The target is an Asp23/Gls24 family envelope stress response protein from Mycolicibacterium. The site combines a helical surface, bearing both nonpolar side chains and arginines, with an extended loop near the N-terminus.

Target sequence: MADDSIQDGLADPGGRGELVVLDRVAQRLAVHAARLTGGVHPHSAGLDRLTGRELPRATVSIAGDRARVQVTIAVGWPQPAIGVAAAVQRNVAEALRTYAALTVDRVDVAIDAVVDPMPSDRTVR

Starting design, a 65-residue minibinder: NIPPSKEVDMEAVIERFIKEGKITEEQAERAKKKGVLHYRDEDGNDLVFYRDEDGEWWYLILPAQ

The two are predicted to dock like this:
């Protein structure tokens, strides 16, 4: 059986910039896929905007070509939260398969906030 | 939102990246077999190249944070 360890190929022979650690790109792809899902709203509370902990956010763990994902989202009321979470699972898995060529074993979705997206928008003169 | 993807001539990209020392020939071959190539430039942008089911190559850029 041939040894196809990718770690030997990570020795970059002097490029400027570099092949990206897959975890970071996968994390960014998961966040974007979640944000594009209907019913998911961008959300920050307290110091989240200052610390970069805004929603949606994601963590991706990669072993070989397989991935496990934890996503945290805010859902717009009165969207059906379970349905939104299921759509996030599908969209995140598809994004990682398409853009990162990963086999996704699991996407866990946590809903950390439910927000009213119907603001009282008042134009004040 | 994920930035919109643009179609790309991937053979030209790979040839340029190898010439510029950004990737090795082995890395390029793995990328072509997997159908993806991810590259972070000096400014911290993540360039995401991928092949669709029709065999066409596309890319998008995730901007630096």
């Amino acid at each position: 059986m041939a040894d196809d360890s990718i770690q030997d190929g990570l020795a970059d022979p002097g490029g400027r910039g570099e092949l990206v650690v897959l975890d970071r790109v996968a994390q960014r792809l998961a966040v974007h896929a979640a944000r594009l899902t209907g019913g998911v709203h961008p959300h920050s509370a307290g110091l989240d905007r200052l610390t970069g902990r805004e929603l949606p956010r994601a963590t991706v763990s990669i072993a070989g070509d397989r991935a496990r994902v934890q996503v945290t989202i805010a859902v717009g009321w009165p969207q059906p939260a379970i349905g939104v979470a299921a759509a996030v699972q599908r969209n995140v898995a598809e994004a990682l398969r398409t853009y990162a060529a990963l086999t996704v074993d699991r996407v866990d979705v946590a809903i950390d906030a439910v927000v009213d997206p119907m603001p009282s928008d008042r134009t004040v003169r | 939102n994920i930035p919109p993807s643009k179609e790309v001539d991937m053979e030209a990209v790979i040839e340029r990246f190898i010439k510029e020392g950004k990737i090795t020939e082995e890395q390029a071959e793995r990328a072509k077999k997997k159908g993806v190539l991810h590259y972070r430039d000096e400014d911290g942008n993540d360039l995401v190249f991928y092949r669709d089911e029709d065999g066409e190559w596309w890319y998008l850029i995730l901007p630096a944070q």

All structures and binding outcomes here are computed predictions, and none comes from an experiment.

At the start, the binder's first strand (V36 to R40) runs from target A100 and A101 to the target loop around E18. Binder V48, Y50 and L60 gather around target Y99, while binder D46 and the C-terminal tail meet target R28. Each variant is made from the incumbent, the best design so far, and compared with it.

## Variant 1: D46→N

Binder D46, on the second strand, lies against target V25 and forms a salt bridge with target R28. The mutation to asparagine is predicted to impair binding severely, and the starting design stays.

The variant cannot be placed reliably on the target, so its contacts are unknown. Asparagine is about the size of aspartate but neutral, which suggests that the charge facing target R28 matters.

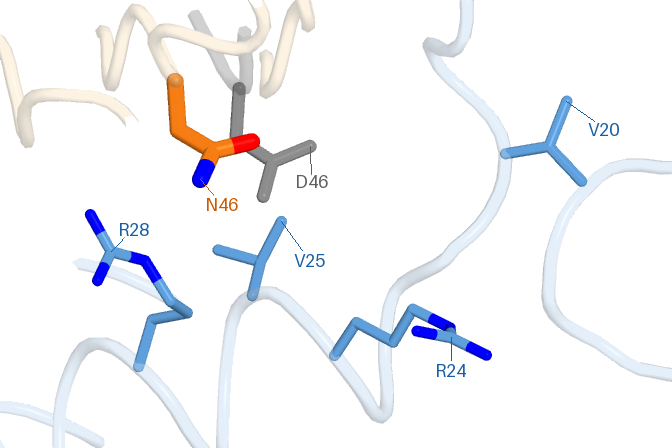
D46→N near target V20, R24, V25 and R28, with the old side chain in gray, the new one in orange and target residues in blue. Dashes in these pictures mark polar contacts in a single prediction; the text follows the consensus of the predictions, so the two can differ.

## Variant 2: H38→F

On the first strand, binder H38 touches target V25 and A100 and hydrogen-bonds to the backbone of target Y99. With phenylalanine here, the design is predicted to bind far better and becomes the incumbent.

F38 gives up that hydrogen bond but nestles among target V20, L22, V25 and A100, and its backbone pairs with that of V20. The binder shifts, adding a hydrogen bond from its Y39 to the target G17 backbone and a salt bridge from its E53 to target R97. This nonpolar pocket probably suits a phenyl ring better than a polar imidazole.

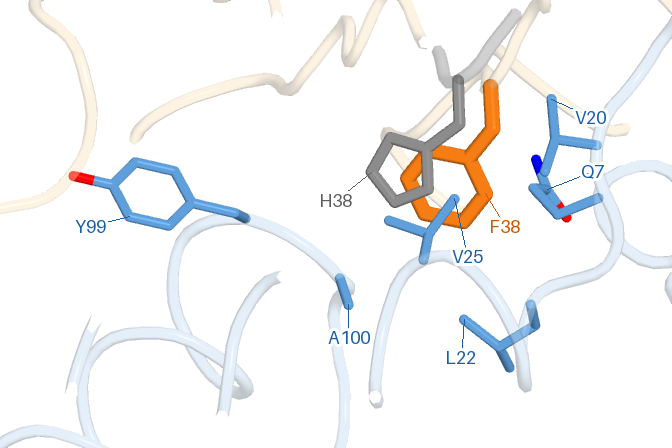
H38→F among target V20, L22, V25, Y99 and A100.

## Variant 3: Y39→W/D46→Y

Binder Y39 lies along target G17, E18 and L19, while binder D46 now touches target V20 and still pairs with R28. Together the mutations are predicted to destabilize the complex greatly, and neither is kept.

W39 retains the loop contacts and moves its hydrogen bond to the backbone of target R16. Y46 reaches target V20, R24 and R28 but cannot form the salt bridge, and binder L62 also loses hold of R28. Disruption around this arginine is the likely cause, in line with variant 1, though W39 may contribute.

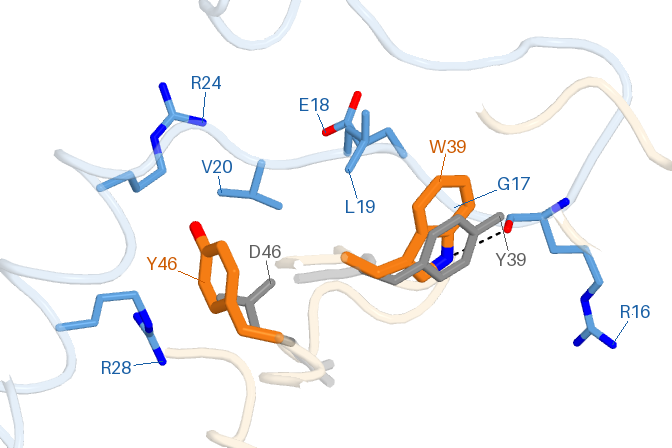
Y39→W/D46→Y with target R16 to V20, R24 and R28.

## Variant 4: L37→F/D41→A

These first-strand residues only graze the target, binder L37 at target L19 and binder D41 at target G17. The variant is predicted to bind much worse, so the incumbent holds.

Neither new side chain keeps a lasting contact, the binder moves, and its R40 ends up near the like charge of target R28. The bridge from binder E53 to target R97 also goes. The original residues may help position the strand.

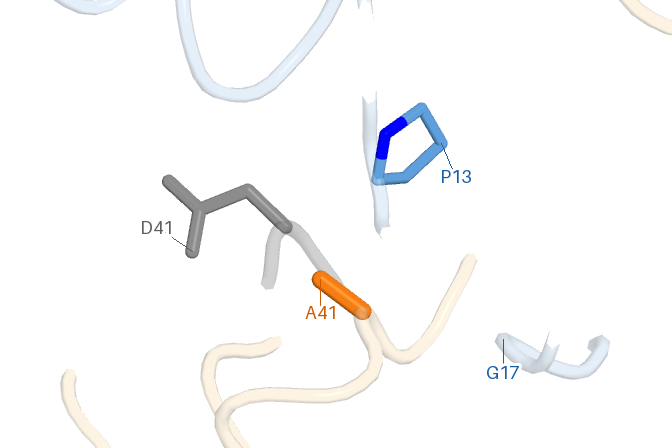
D41→A beside target P13 and G17.

## Variant 5: V36→L/E53→F

Binder V36 rests on target A100, and binder E53, in a loop, pairs with target R97. Changing both is predicted to impair binding strongly, and the pair is dropped.

L36 extends to target A101, but F53 finds no steady partner, and in the shifted complex binder V48 leaves target Y99. The lost salt bridge or crowding at position 36 could each be responsible.

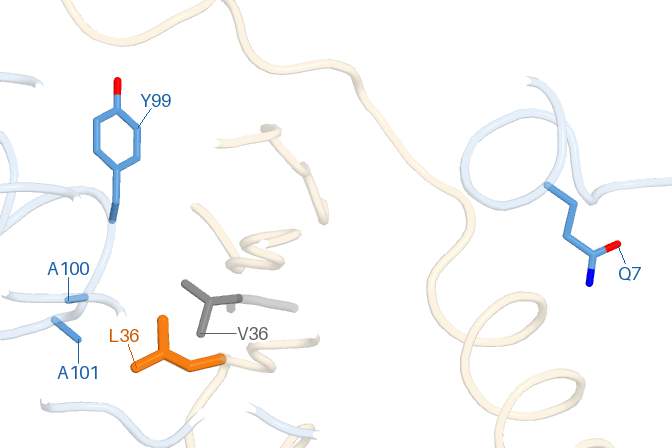
V36→L near target Y99, A100 and A101.

## Variant 6: V36→Y

Here binder V36, the neighbor of target A100, changes alone. Tyrosine is predicted to bind worse, and valine stays.

Y36 adds target A101, and binder K22 meets target D12, but binder V48 again parts from target Y99. As with leucine, extra bulk here seems to lift the neighboring strand off that tyrosine.

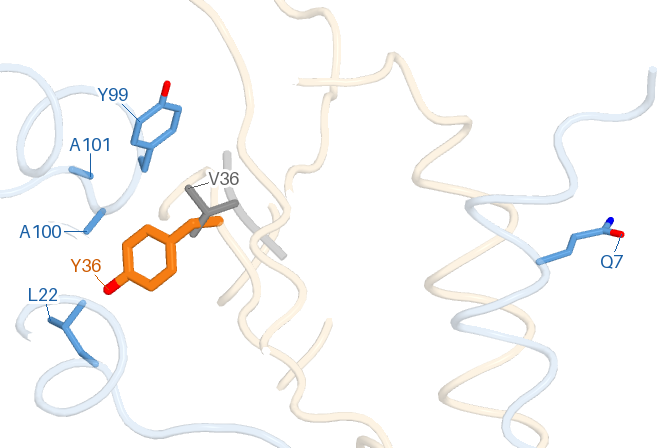
V36→Y with target L22, Y99, A100 and A101.

## Variant 7: I2→F/I61→T

Binder I2, in the N-terminal loop, sits against target H32, A33, A95 and Y99. Binder I61, on the third strand, has no regular target contact. The pair is predicted to improve binding, and both mutations are carried forward.

With some repositioning of the binder, F2 keeps the old partners and adds target L29 and L36. The ring plausibly fills the space between the helices more completely. T61 stays clear of the target, though its share in the gain is not tested separately.

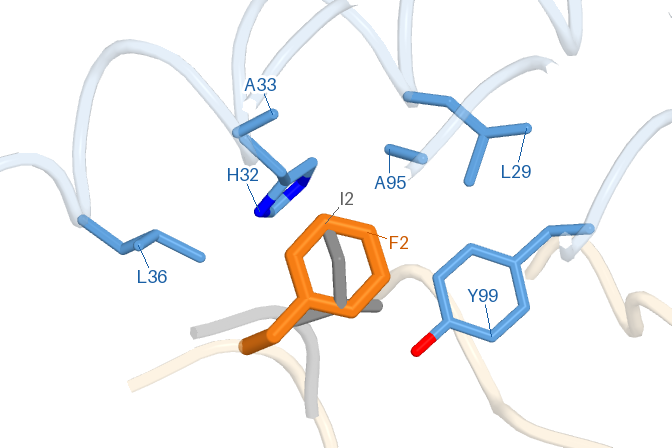
I2→F among target L29, H32, A33, L36, A95 and Y99.

## Variant 8: K34→L/Y50→F

Binder K34, on the second helix, brushes target A101, and binder Y50, on the second strand, covers target T98 and Y99. These mutations are predicted to destabilize the complex and are set aside.

L34 remains marginal. F50 keeps target Y99 but loses T98, and binder Q65 comes away from target R28. The tyrosine hydroxyl may be useful here, or leucine may be a poor fit for a position at the rim.

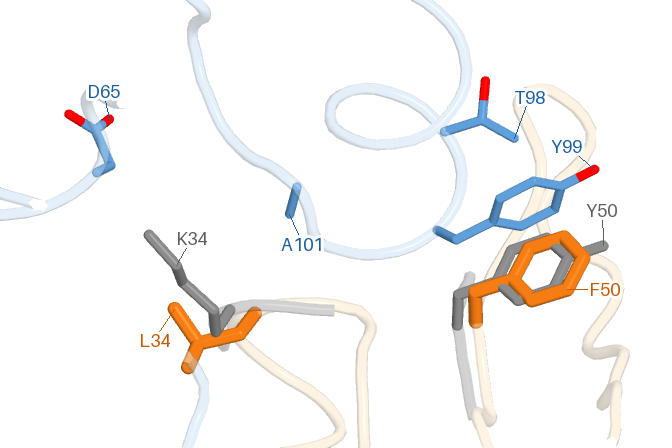
K34→L/Y50→F near target T98, Y99 and A101.

## Variant 9: E42→Q/Y50→K

Binder E42, in a loop, contacts target R16, while binder Y50 lies on target T98 and Y99. The resulting design is predicted to bind far worse, leaving the incumbent in place.

No dependable arrangement of the complex emerges. One possibility is that lysine removes an aromatic partner for target Y99 while both mutations make the binder more positive beside an arginine-rich site.

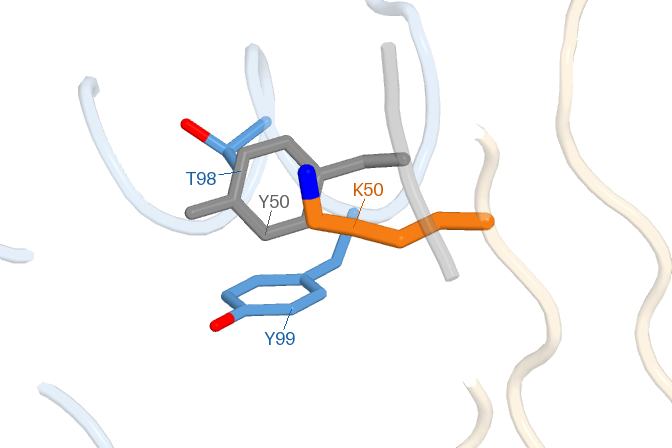
Y50→K beside target T98 and Y99.

## Variant 10: P3→I/E7→K

In the binder's N-terminal loop, P3 only skims target H32 and E7 has no consistent partner. The changes are predicted to stabilize the complex, and this variant takes over as incumbent.

I3 now rests against target H32, next to binder F2, while K7 stays off the interface. Binder R40 also stops pressing on target R24. Closer packing on the histidine is a reasonable explanation, but neither mutation is tested alone.

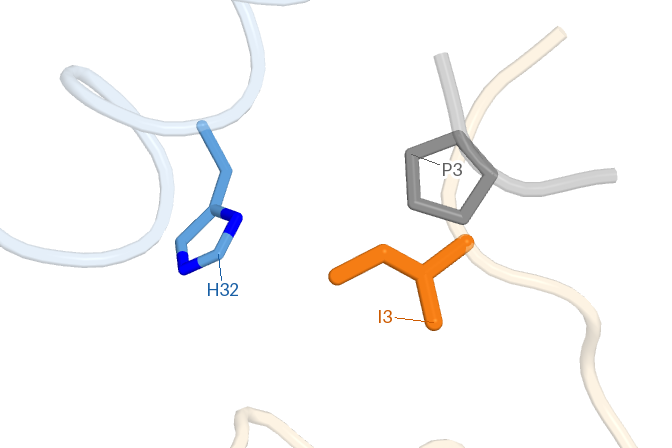
P3→I beside target H32.

## Variant 11: L37→Y/F49→Y

Binder L37 by now sits firmly on target L19, whereas binder F49, on the second strand, does not engage the target. The two tyrosines are predicted to impair binding sharply and are not retained.

Y37 hardly reaches target L19, and Y49 gains no partner. As the binder shifts, its Q27 and Y39 also lose L19, and its F38 loses target V20. Together with variant 4, this suggests that an aromatic ring fits poorly at position 37, although both variants carry a second mutation.

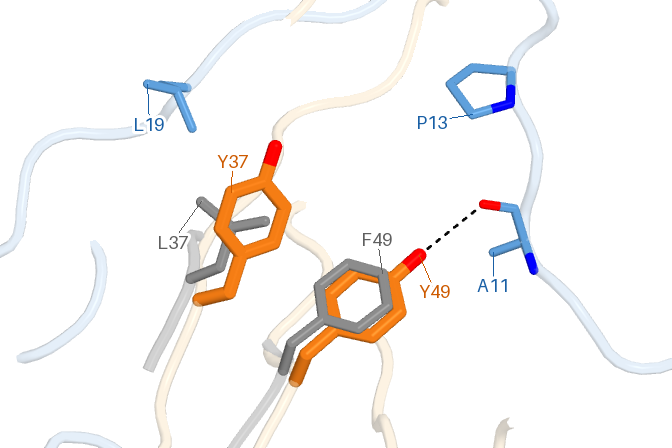
L37→Y/F49→Y with target A11, P13 and L19.

## Variant 12: F17→Y

Binder F17, on the first helix, makes no persistent contact with the target. Predicted binding is essentially unchanged by the mutation, and the incumbent keeps F17.

The binder's placement shifts, but Y17 likewise stays off the target, so the added hydroxyl probably has little to gain or disturb.

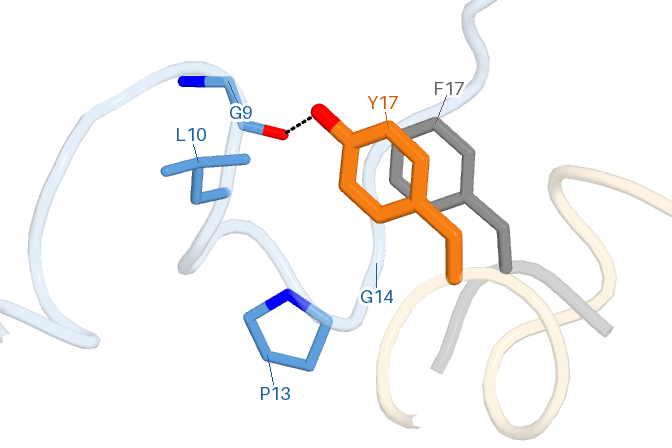
F17→Y near target G9, L10, P13 and G14.

## Variant 13: Y39→E/L60→M

Binder Y39 spans target G17 to L19, and binder L60, on the third strand, touches target Y99. This variant is predicted to bind worse and is discarded.

M60 still meets target Y99, but E39 lets go of the loop. The binder moves, its I23 and Q27 leave target L19, and its F38 loses the backbone hydrogen bond with target V20. The Y39 ring therefore seems to help hold the target loop against the strand.

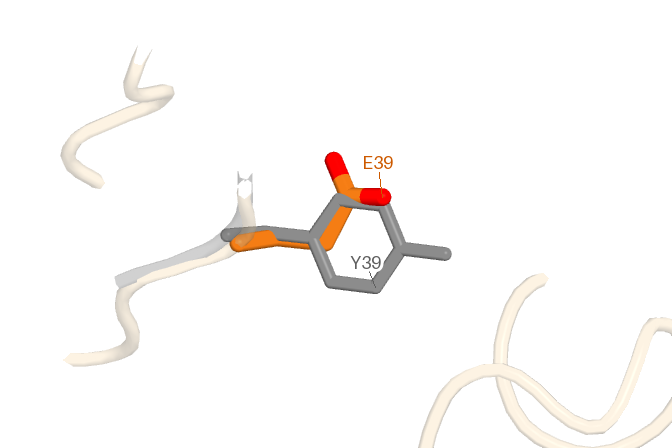
Y39→E, with the old binder overlaid on the new pose and no target residue near enough to draw.

## Variant 14: V36→I/Y39→W

Both binder residues grow: V36, which touches target A100, and Y39, which lines target G17 to L19. The combination is predicted to impair binding, so the incumbent stands.

I36 adds target A101, as the other larger residues at this position do, while W39 keeps target E18 and L19 but loses G17. Either enlargement could be the costly one.

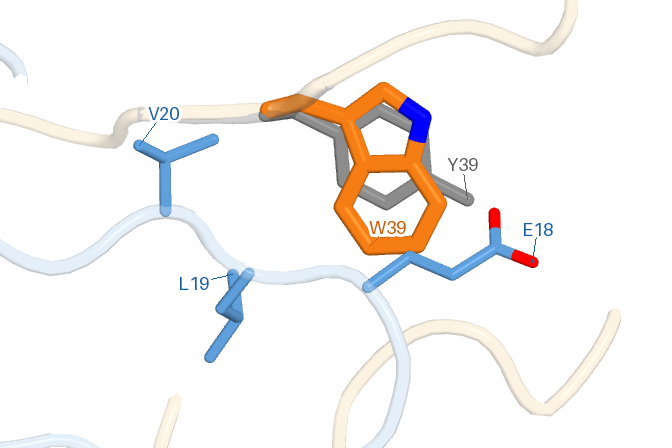
Y39→W with target E18, L19 and V20, the old binder overlaid on the new pose.

## Variant 15: F38→V

Binder F38 occupies the pocket formed by target V20, L22, V25 and A100. Valine is predicted to destabilize the complex severely, and F38 remains.

V38 reaches only target V25, and the backbone pairing with V20 disappears. The binder shifts, with its I23 and Y39 leaving target L19 and its V48 leaving target Y99. Read alongside histidine, this suggests that the pocket needs a side chain that is both large and nonpolar.

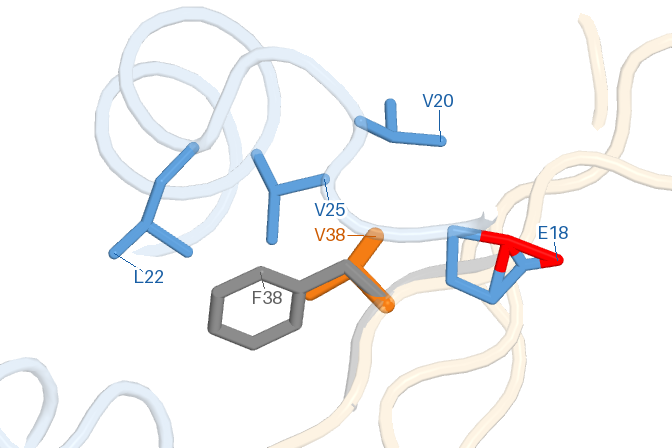
F38→V with target E18, V20, L22 and V25, the old binder overlaid on the new pose.

## Variant 16: R16→Q/E42→K

The binder's own R16 grazes target A11, and binder E42 forms a salt bridge with target R16. The variant is predicted to bind about as well as the incumbent, which is retained.

Q16 has no steady partner, and K42 only brushes target R16 and G17. The salt bridge appears dispensable, perhaps because it is exposed to water. This also points tentatively to Y50→K as the larger problem in variant 9.

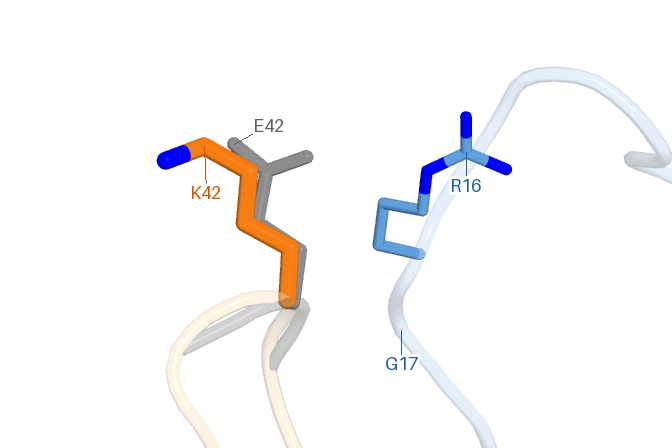
E42→K near target R16 and G17, the old binder overlaid on the new pose.

## Variant 17: Y39→W/L62→F

Binder Y39 lies along target G17 to L19. Binder L62 touches target R28, L29 and H32, and its backbone hydrogen-bonds to R28. With both enlarged, the design is predicted to bind much worse and is not adopted.

W39 gains a hydrogen bond to the backbone of target G14. F62 keeps the same neighbors but loses the hydrogen bond to target R28, and binder F2 slips off target L36. Crowding at position 62 is plausible, though every variant containing W39 also loses ground.

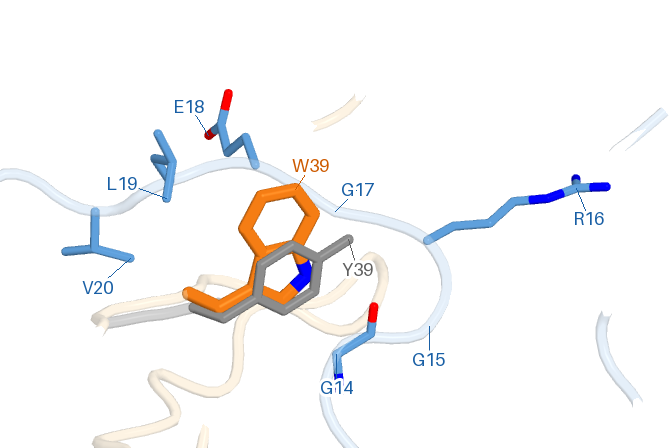
Y39→W along the target loop from G14 to V20.

## Final design

The best design overall is variant 10, which carries I2→F/P3→I/E7→K/H38→F/I61→T. It is predicted to bind far better than the start, and its interface is modelled with confidence.

Final sequence: NFIPSKKVDMEAVIERFIKEGKITEEQAERAKKKGVLFYRDEDGNDLVFYRDEDGEWWYLTLPAQ

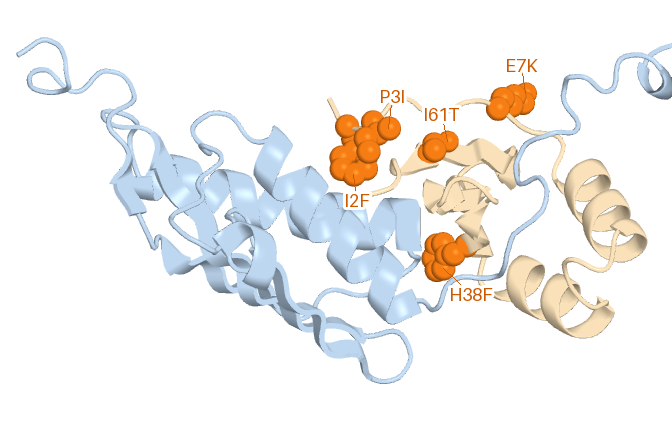
The final complex, with the target in pale blue, the binder in pale orange and side chains that differ from the start as orange spheres.

## What the target wants from a binder

The predictions favor a binder strand whose backbone pairs with target E18 and V20, anchored by phenylalanine at position 38 in the pocket of target V20, L22, V25 and A100. They also favor aspartate at binder position 46, facing target R28, which the backbone of binder L62 and P63 holds as well. Single mutations support both side-chain choices.

Evidence from paired mutations is less direct. It favors phenylalanine at binder position 2 between the target helices, and isoleucine at position 3 against target H32. Binder L37 and Y39 suit the target loop around L19, binder Y50 suits target Y99, where binder V48 and L60 join it, and leucine suits binder position 62.

The predictions argue against neutralizing binder D46, shrinking F38 or enlarging V36. With less certainty, they disfavor aromatic rings at binder positions 37, 46 and 62, tryptophan or glutamate at 39, and lysine at 50. Binder positions 16, 17 and 42 tolerate the changes tried. Added bulk tends to help predicted binding where it fills a nonpolar pocket, and to hurt where it loosens the hold on target L19, R28 or Y99.